# Reading an antibody interface on myomesin-3

The starting design is an antibody Fv that sits across a fibronectin type-III domain of human myomesin-3. All structures and binding effects described here come from computation, not measurement.

Target sequence: PPYDVRASEVRATSLVLQWEPPLYMGAGPVTGYHVSFQEEGSEQWKPVTPGPISGTHLRVSDLQPGKSYVFQVQAMNSAGLGQPSMPTDPVLLEDK

Starting design: VH: EVQLVESGGGLVKPGGSLKLSCAASGFTFSDSWMSWVRQTPEKRLEWVAMIYEDGDSKYYPDSVKGRFTISRDNAKNTLYLQMSSLRSEDTAMYYCARFRQGQGLAYWGQGTLVTVSS VL: DIQMTQSPASQSASLGESVTITCLASQTVHQFVAWYQQKPGKSPQLLIYAANFLADGVPSRFSGSGSGTKFSFKISSLQAEDFVSYYCQQQFSRSWTFGGGTKLEIK

Modelled complex:
């Protein structure tokens, strides 16, 4: 799975998420990543991206100020989606 | 409230060019992914282009790649679609659409009609 | 490209009935399927995302299910305003594709 998933550039309704590619590739090279989020206290994971992205960073938008969110990232290859990363610690949305 | 208003459609001959605009309001445009989706006269929906918030990452299906360019002006809250080498198959209603994170294409404009005929 | 085969192309039903629409993907799209409603003369409106989540403001009579290659969309207790067109869309691959649509007509 991807690792070192971390947030930066936190604004009132958005943040930048970054991660490292998985150390083990499995069935072949990574062809993309899927990012999911969860409001703190919720058990429900929702997709951030409508489809795979090719980079290892992403600006996540449409978040609510004053709320905390948890993120996870899955790598994709020719065999499909891999195991998700460790979730991040909760990230509080506030203007810096 | 989110508003997306397309303009720039019209009648154009095959091989011609046209630039569509989409004026956006009611959300932080500079943080949002944007897309163009078209609907043919046969009512088929076809994705046309997507652009990330920074304006550098752009994606197209093979059917329009090399002919269409999506772009954005974050200072003016405006999305564009530059179309060239137009074909009769490009005749459609063109919609500007905004991604809502977590939900995909949640907001759509009213569309602008492009007709390509001789 | 991943093909989305939507069926039926049209369906007749009466007020208060339930209907189910199906989309088959040519390869796995996991849970990444959206469903849209389109009223005549209007743009599409998102109803369901990620196979089974309701978009904001969508009545609970709409529901979705499925994963992998087979997806279902159901409208329970049909209302007059529901007799319009519906489309599925896969959002897993970078080349998004839509189903061919289903026109729902009042009997």
């Amino acid at each position: 799975p991807p690792y070192d998933v971390r947030a930066s550039e936190v604004r009132a309704t958005s943040l930048v998420l970054q991660w490292e590619p998985p150390l083990y590739m499995g069935a072949g090279p990574v062809t993309g990543y899927h990012v999911s989020f969860q409001e703190e206290g919720s058990e429900q994971w929702k997709p951030v991206t409508p489809g795979p992205i090719s980079g290892t960073h992403l600006r996540v938008s449409d978040l609510q100020p004053g709320k905390s969110y948890v993120f996870q990232v899955q790598a994709m290859n020719s065999a499909g989606l891999g195991q998700p990363s460790m979730p991040t610690d909760p990230v509080l949305l506030e203007d810096k | 409230e989110v508003q997306l208003v397309e303009s720039g459609g019209g009648l154009v001959k095959p091989g011609g060019s046209l630039k569509l605009s989409c004026a956006a309001s009611g959300f932080t445009f500079s943080d949002s992914w944007m897309s163009w989706v078209r609907q043919t006269p046969e009512k088929r929906l076809e994705w046309v282009a997507m652009i990330y918030e920074d304006g550098d990452s752009k994606y197209y299906p093979d059917s329009v790649k090399g002919r269409f360019t999506i772009s954005r002006d974050n200072a003016k809250n405006t999305l564009y679609l530059q179309m060239s080498s137009l074909r009769s198959e490009d005749t459609a209603m063109y919609y500007c659409a905004r991604f809502r994170q977590g939900q995909g294409l949640a907001y759509w404009g009213q569309g602008t009609l492009v007709t390509v005929s001789s | 490209d991943i093909q989305m085969t939507q069926s039926p192309a049209s369906q007749s039903a009466s007020l208060g009935e339930s209907v189910t629409i199906t989309c088959l993907a040519s390869q796995t799209v996991h849970q990444f399927v959206a469903w849209y409603q389109q009223k005549p003369g209007k743009s599409p409106q998102l109803l369901i995302y990620a196979a089974n989540f309701l978009a904001d403001g969508v009545p609970s009579r709409f529901s979705g299910s499925g994963s992998g290659t087979k997806f279902s969309f159901k409208i329970s207790s049909l209302q007059a305003e529901d007799f319009v067109s519906y489309y599925c869309q896969q959002q897993f691959s970078r080349s998004w594709t839509f189903g061919g649509g289903t026109k729902l007509e009042i009997k």

Numbering runs sequentially along each chain, rather than by an antibody scheme. Heavy-chain Trp33 and Phe99 and light-chain Gln91 and Trp96 gather around target Pro50. On one side, heavy-chain Arg98 forms a salt bridge with target Asp62. On the other, light-chain His30 and Phe92 reach target Leu81. Each round mutates the running best and is compared with it.

## The heavy-chain loops and their neighbours

Problem 1. Is heavy-chain Gly102Leu with light-chain Tyr49Leu/Phe53Leu predicted to favour binding?

Solution. No, it is predicted to be unfavourable. In CDR-H3, Leu102 meets target Phe37 and Val48 but loses glycine's backbone hydrogen bond to Pro47. Light-chain Leu49 grazes target Pro47 instead of Lys46, while Leu53 shifts from target Gln44 to Lys46. Added bulk may displace CDR-H3, though no mutation is isolated.

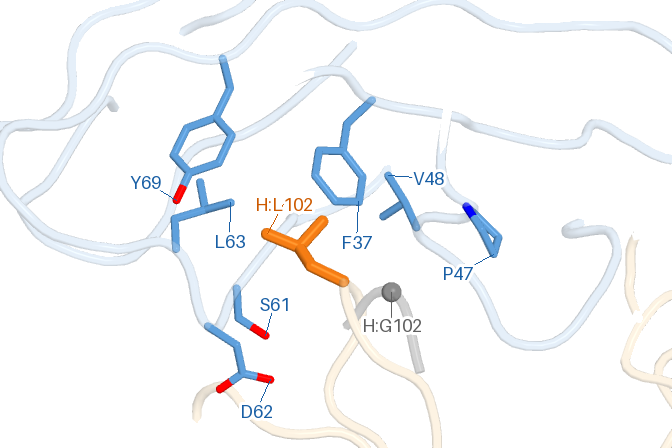
Heavy-chain Gly102Leu near target Phe37, Pro47 and Val48, with the old side chain gray, the new one orange and target residues blue. Only one of the repeated predictions is pictured each time, with dashes for its possible hydrogen bonds; the text counts only contacts that most of the models share.

Problem 2. Does heavy-chain Tyr52Ser leave predicted binding intact?

Solution. No, it impairs modelled binding. The CDR-H2 tyrosine lies against target Ile53, whereas serine makes no lasting contact. Light-chain Gln91 also loses its hold on target Pro50 and Gly51, suggesting that the ring helps seat the wider interface.

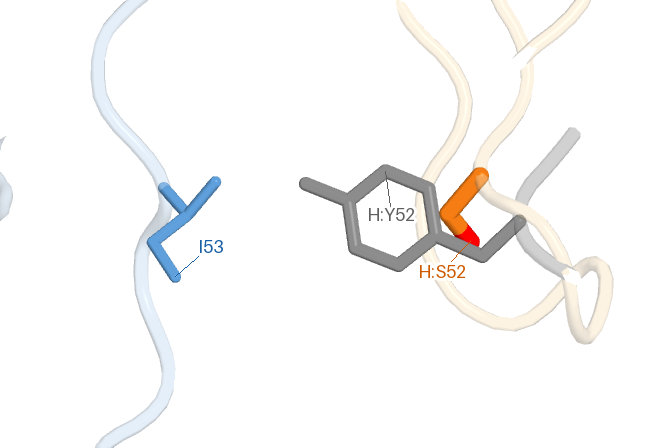
Heavy-chain Tyr52Ser beside target Ile53.

Problem 3. What happens to predicted affinity with heavy-chain Tyr59Asp?

Solution. Predicted affinity holds about steady, and the running best stays. This CDR-H2 tyrosine only brushes target Ser54, so aspartate has little to lose. Heavy-chain Tyr52 also leaves target Ile53, so losing that contact alone probably does not explain round 2.

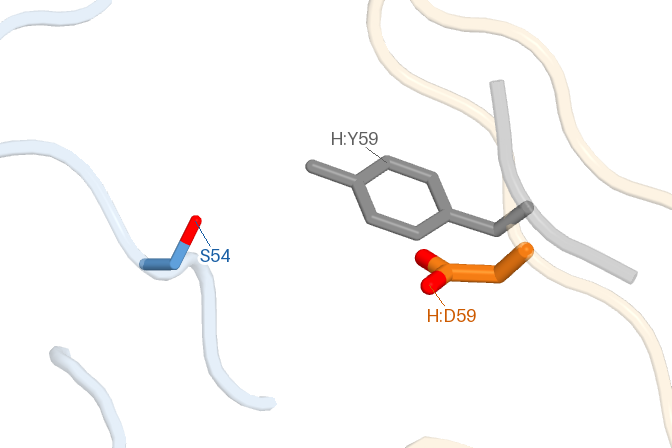
Heavy-chain Tyr59Asp beside target Ser54.

Problem 4. Does heavy-chain Asp31Tyr with light-chain Ala50Arg strengthen modelled binding?

Solution. No, modelled binding weakens. In CDR-H1, Tyr31 rests against target Ser14 and Arg59 but loses the backbone hydrogen bond to Ser61. Light-chain Arg50 touches target Pro47, as alanine did. Removing a negative charge near an arginine may hurt, but either mutation could be responsible.

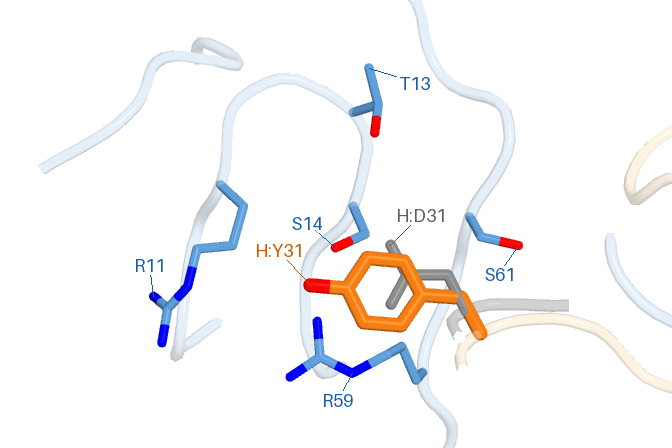
Heavy-chain Asp31Tyr near target Ser14, Arg59 and Ser61.

## CDR-H3 and the flanks of the site

Problem 5. Weaker or stronger in prediction: the binder with heavy-chain Gln101Thr and light-chain Phe92Leu?

Solution. Neither, so the running best stays. Thr101 keeps target Val48 and the backbone hydrogen bond to Asp62, trades Val60 for Phe37, and bonds to Ser61's backbone. In CDR-L3, the smaller Leu92 keeps target Met76 but loses His34 and Leu81. Gains and losses may cancel.

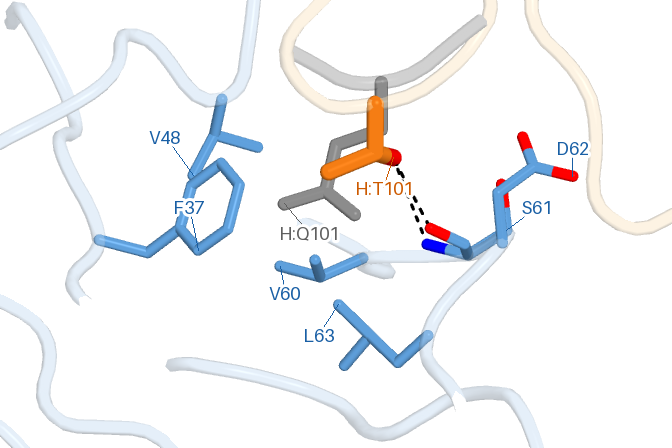
Heavy-chain Gln101Thr near target Phe37, Val48, Ser61 and Asp62.

Problem 6. Is heavy-chain Glu53Asp/Phe99Tyr a favourable change for computed binding?

Solution. It is predicted to be neutral and is not kept. The shorter Asp53 in CDR-H2 has less contact with target Arg59. Tyr99 stays against target Pro50 and adds a hydrogen bond to Val48's backbone. Light-chain Gln91 loses target Pro50 and Gly51, perhaps offsetting that bond.

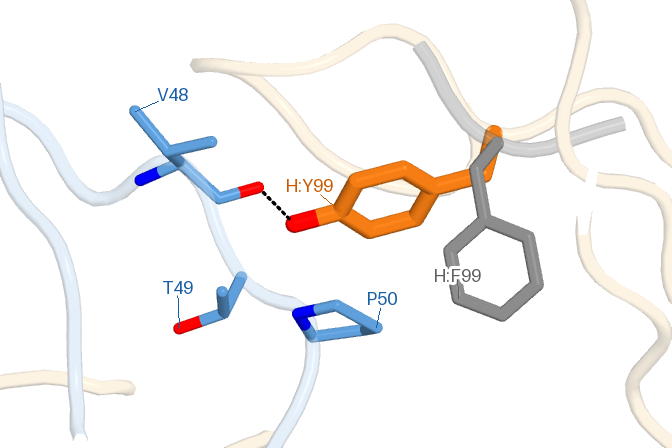
Heavy-chain Phe99Tyr near target Val48 and Pro50.

Problem 7. Does heavy-chain Tyr59Asn leave modelled binding intact?

Solution. Yes, predicted binding is essentially untouched, and the running best stays. Asparagine gives up the faint contact with target Ser54. Charged and neutral replacements fare alike, as expected at an interface's edge.

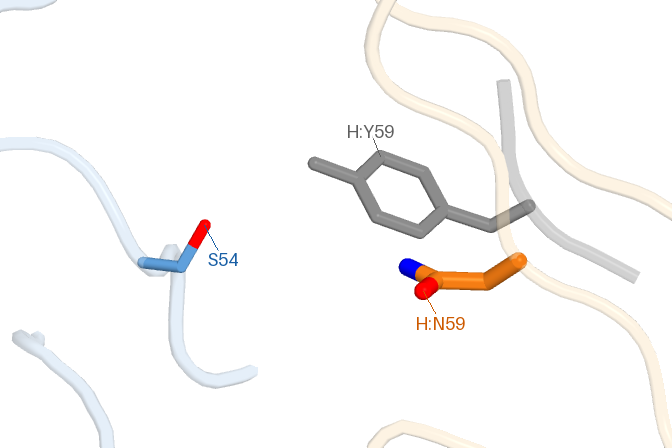
Heavy-chain Tyr59Asn beside target Ser54.

Problem 8. What happens to predicted affinity with heavy-chain Glu53Asp and light-chain His30Trp/Gln91Arg?

Solution. Predicted affinity rises, and this becomes the running best. Asp53 now forms a salt bridge with target Arg59. In CDR-L1, Trp30 exchanges target Leu81 for Met76, Ala79 and Gly80, a largely nonpolar patch suited to a broad ring. Arg91 keeps target Pro50 but loses the Gly51 backbone bond. Heavy-chain Gly102 gains a backbone bond with target Val48. The credit belongs to the combination.

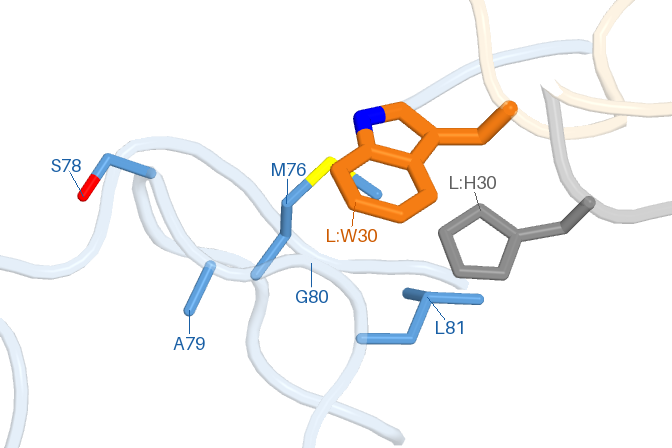
Light-chain His30Trp near target Met76, Ala79, Gly80 and Leu81.

Problem 9. Does heavy-chain Ser32His bring stronger predicted binding?

Solution. Yes, stronger binding is predicted, and the mutation is carried forward. Serine in CDR-H1 makes no steady contact, while the longer histidine just reaches target Ser61 and Asp62. The gain belongs to this mutation, although such light contacts hardly explain it.

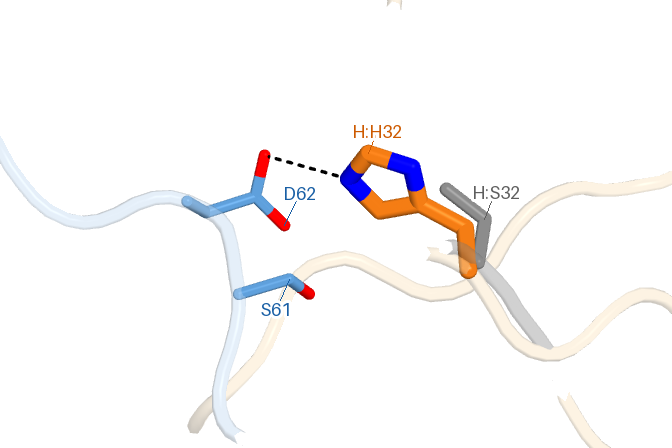
Heavy-chain Ser32His near target Ser61 and Asp62.

## Along the target's proline-rich loop

Problem 10. Weaker or stronger in prediction: the binder with heavy-chain Gly102Arg and light-chain Phe53Glu?

Solution. Much weaker in prediction. Beforehand, Gly102 bonds backbone to backbone with target Val48, and Phe53 in CDR-L2 covers target Lys46 and Pro47. The mutant cannot be placed reliably, so its contacts are unknown. Crowding by arginine and loss of the ring are both plausible causes.

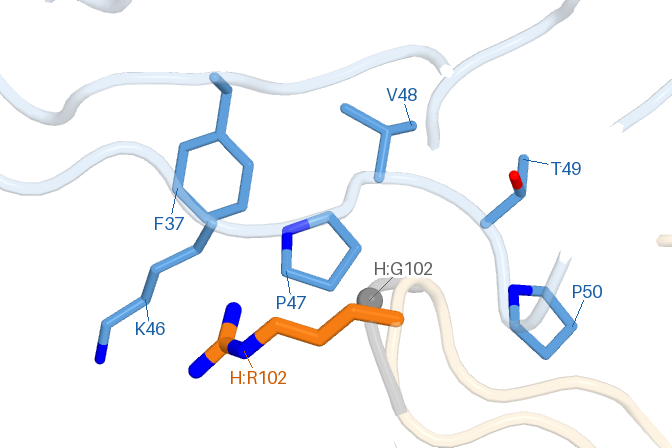
Heavy-chain Gly102Arg near target Pro47 and Val48.

Problem 11. Is heavy-chain His32Ser with light-chain Trp30His/Phe53Tyr predicted to favour binding?

Solution. No, the prediction is unfavourable. Ser32 loses touch with target Ser61 and Asp62, and His30 retains only Gly80 of tryptophan's patch. Tyr53 keeps target Lys46, trades Pro47 for Gln44 and hydrogen-bonds to Trp45's backbone. Undoing two earlier mutations probably outweighs that bond.

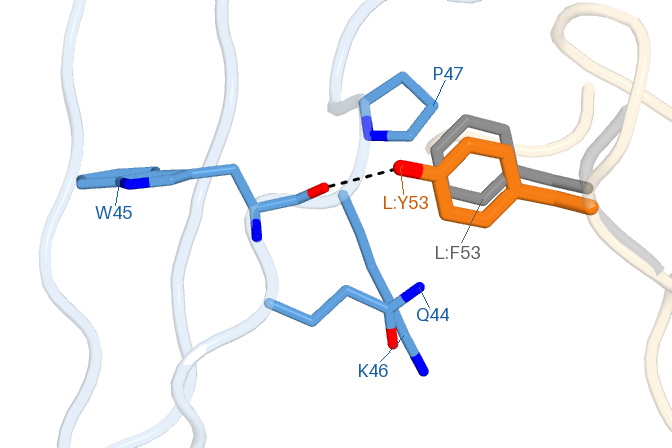
Light-chain Phe53Tyr near target Gln44, Trp45, Lys46 and Pro47.

Problem 12. Does heavy-chain His32Ser/Gly102Ala with light-chain Phe53Tyr leave predicted binding intact?

Solution. No, it severely impairs modelled binding. Ser32 again loses contact, and Tyr53 touches only target Pro47. Ala102 keeps the bond to target Val48 and presses against Pro47 and Val48, but heavy-chain Gln101 loses its backbone bond to target Asp62. Round 11 shares the other two mutations and suffers less, suggesting that even a methyl group disturbs CDR-H3.

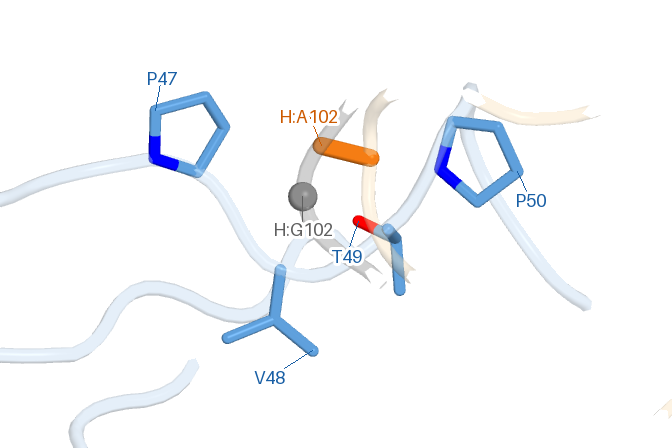
Heavy-chain Gly102Ala near target Pro47 and Val48.

Problem 13. What happens to predicted affinity with heavy-chain Tyr59Phe/Phe99His?

Solution. Predicted affinity rises, and both mutations are kept. Phe59 drops the faint contact with target Ser54. The smaller, polar His99 only skims target Pro50 and Asp62, while heavy-chain Gln101 gains hydrogen bonds to target Ser61 and light-chain Trp96 settles against Pro50. Given position 59's earlier tolerance, His99 is the likelier contributor, though it is not isolated.

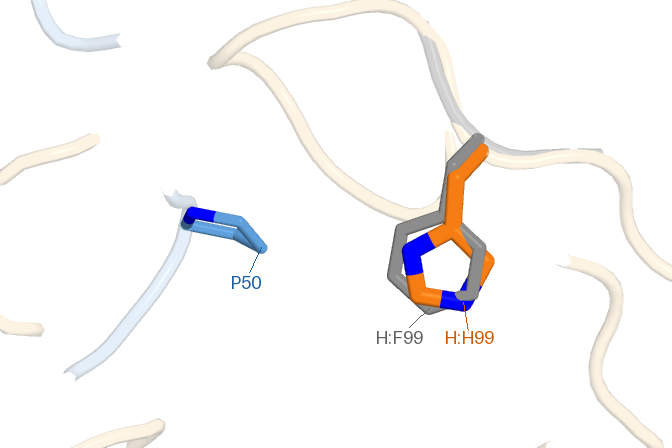
Heavy-chain Phe99His beside target Pro50.

Problem 14. Does heavy-chain Tyr52Met/Gly104Asp strengthen computed binding?

Solution. No, computed binding weakens sharply. Met52 loses tyrosine's slight contact with target Ile53. In CDR-H3, Asp104 presses against target Pro50, which glycine only grazed and which cannot balance a charge. Heavy-chain Trp33 leaves that proline, and Gln101 loses hydrogen bonds to target Ser61 and Asp62. Both mutations may contribute.

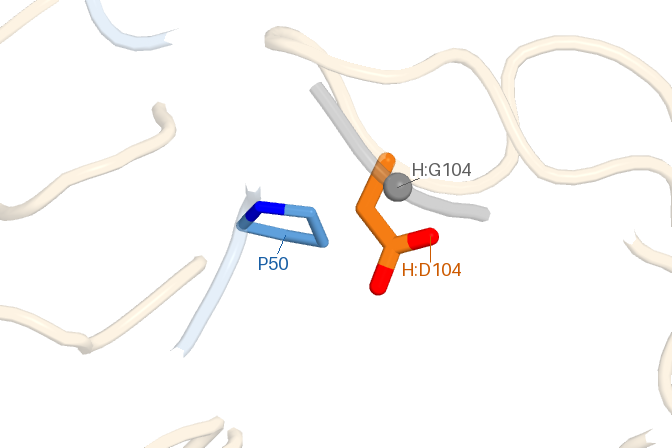
Heavy-chain Gly104Asp beside target Pro50.

Problem 15. Weaker or stronger in prediction: the binder with light-chain Phe32Tyr/Phe92Tyr?

Solution. Stronger in prediction, and the pair is kept. Both rings retain their contacts: Tyr32 in CDR-L1 with target His34, Gly51, Pro52 and Met76, and Tyr92 with Pro52 and Met76. Tyr32 adds a hydrogen bond to target His34. Gaining a polar partner while preserving the fit plausibly helps, although neither mutation is tried alone.

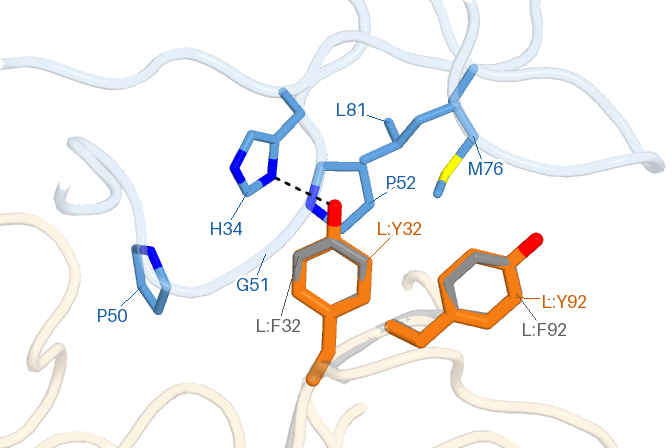
Light-chain Phe32Tyr/Phe92Tyr near target His34, Gly51, Pro52 and Met76.

## The whole interface

The best design overall carries heavy-chain Ser32His/Glu53Asp/Tyr59Phe/Phe99His and light-chain His30Trp/Phe32Tyr/Gln91Arg/Phe92Tyr. Its interface is modelled with confidence, and its predicted binding is far better than the start's.

Final design: VH: EVQLVESGGGLVKPGGSLKLSCAASGFTFSDHWMSWVRQTPEKRLEWVAMIYDDGDSKFYPDSVKGRFTISRDNAKNTLYLQMSSLRSEDTAMYYCARHRQGQGLAYWGQGTLVTVSS VL: DIQMTQSPASQSASLGESVTITCLASQTVWQYVAWYQQKPGKSPQLLIYAANFLADGVPSRFSGSGSGTKFSFKISSLQAEDFVSYYCQQRYSRSWTFGGGTKLEIK

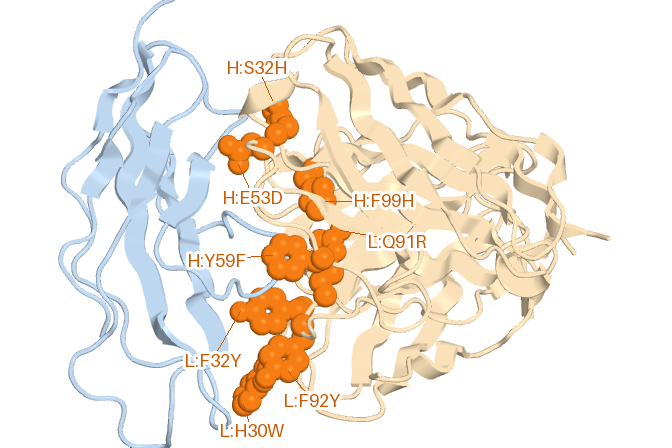
The final complex, with the target pale blue, the binder pale orange and side chains that differ from the start as orange spheres.

On the light chain, the predictions favour aromatic cover: Trp30 over target Met76, Ala79 and Gly80, Tyr32 bonded to target His34, Tyr92 against target Pro52, and Phe53 along target Lys46 and Pro47. Light-chain Arg91 and Trp96 meet target Pro50.

On the heavy chain, they favour complementary charges and hydrogen bonds. Asp31 and Asp53 pair with target Arg11 and Arg59, respectively, and Arg98 and Arg100 with target Asp62. His32 and Gln101 bond to target Ser61. Position 59 tolerates varied side chains.

The predictions argue against replacing heavy-chain Tyr52. Less certainly, because those mutations come in combinations, they argue against putting a charge at heavy-chain 104 or any side chain on heavy-chain Gly102, whose backbone pairs closely with target Pro47 and Val48.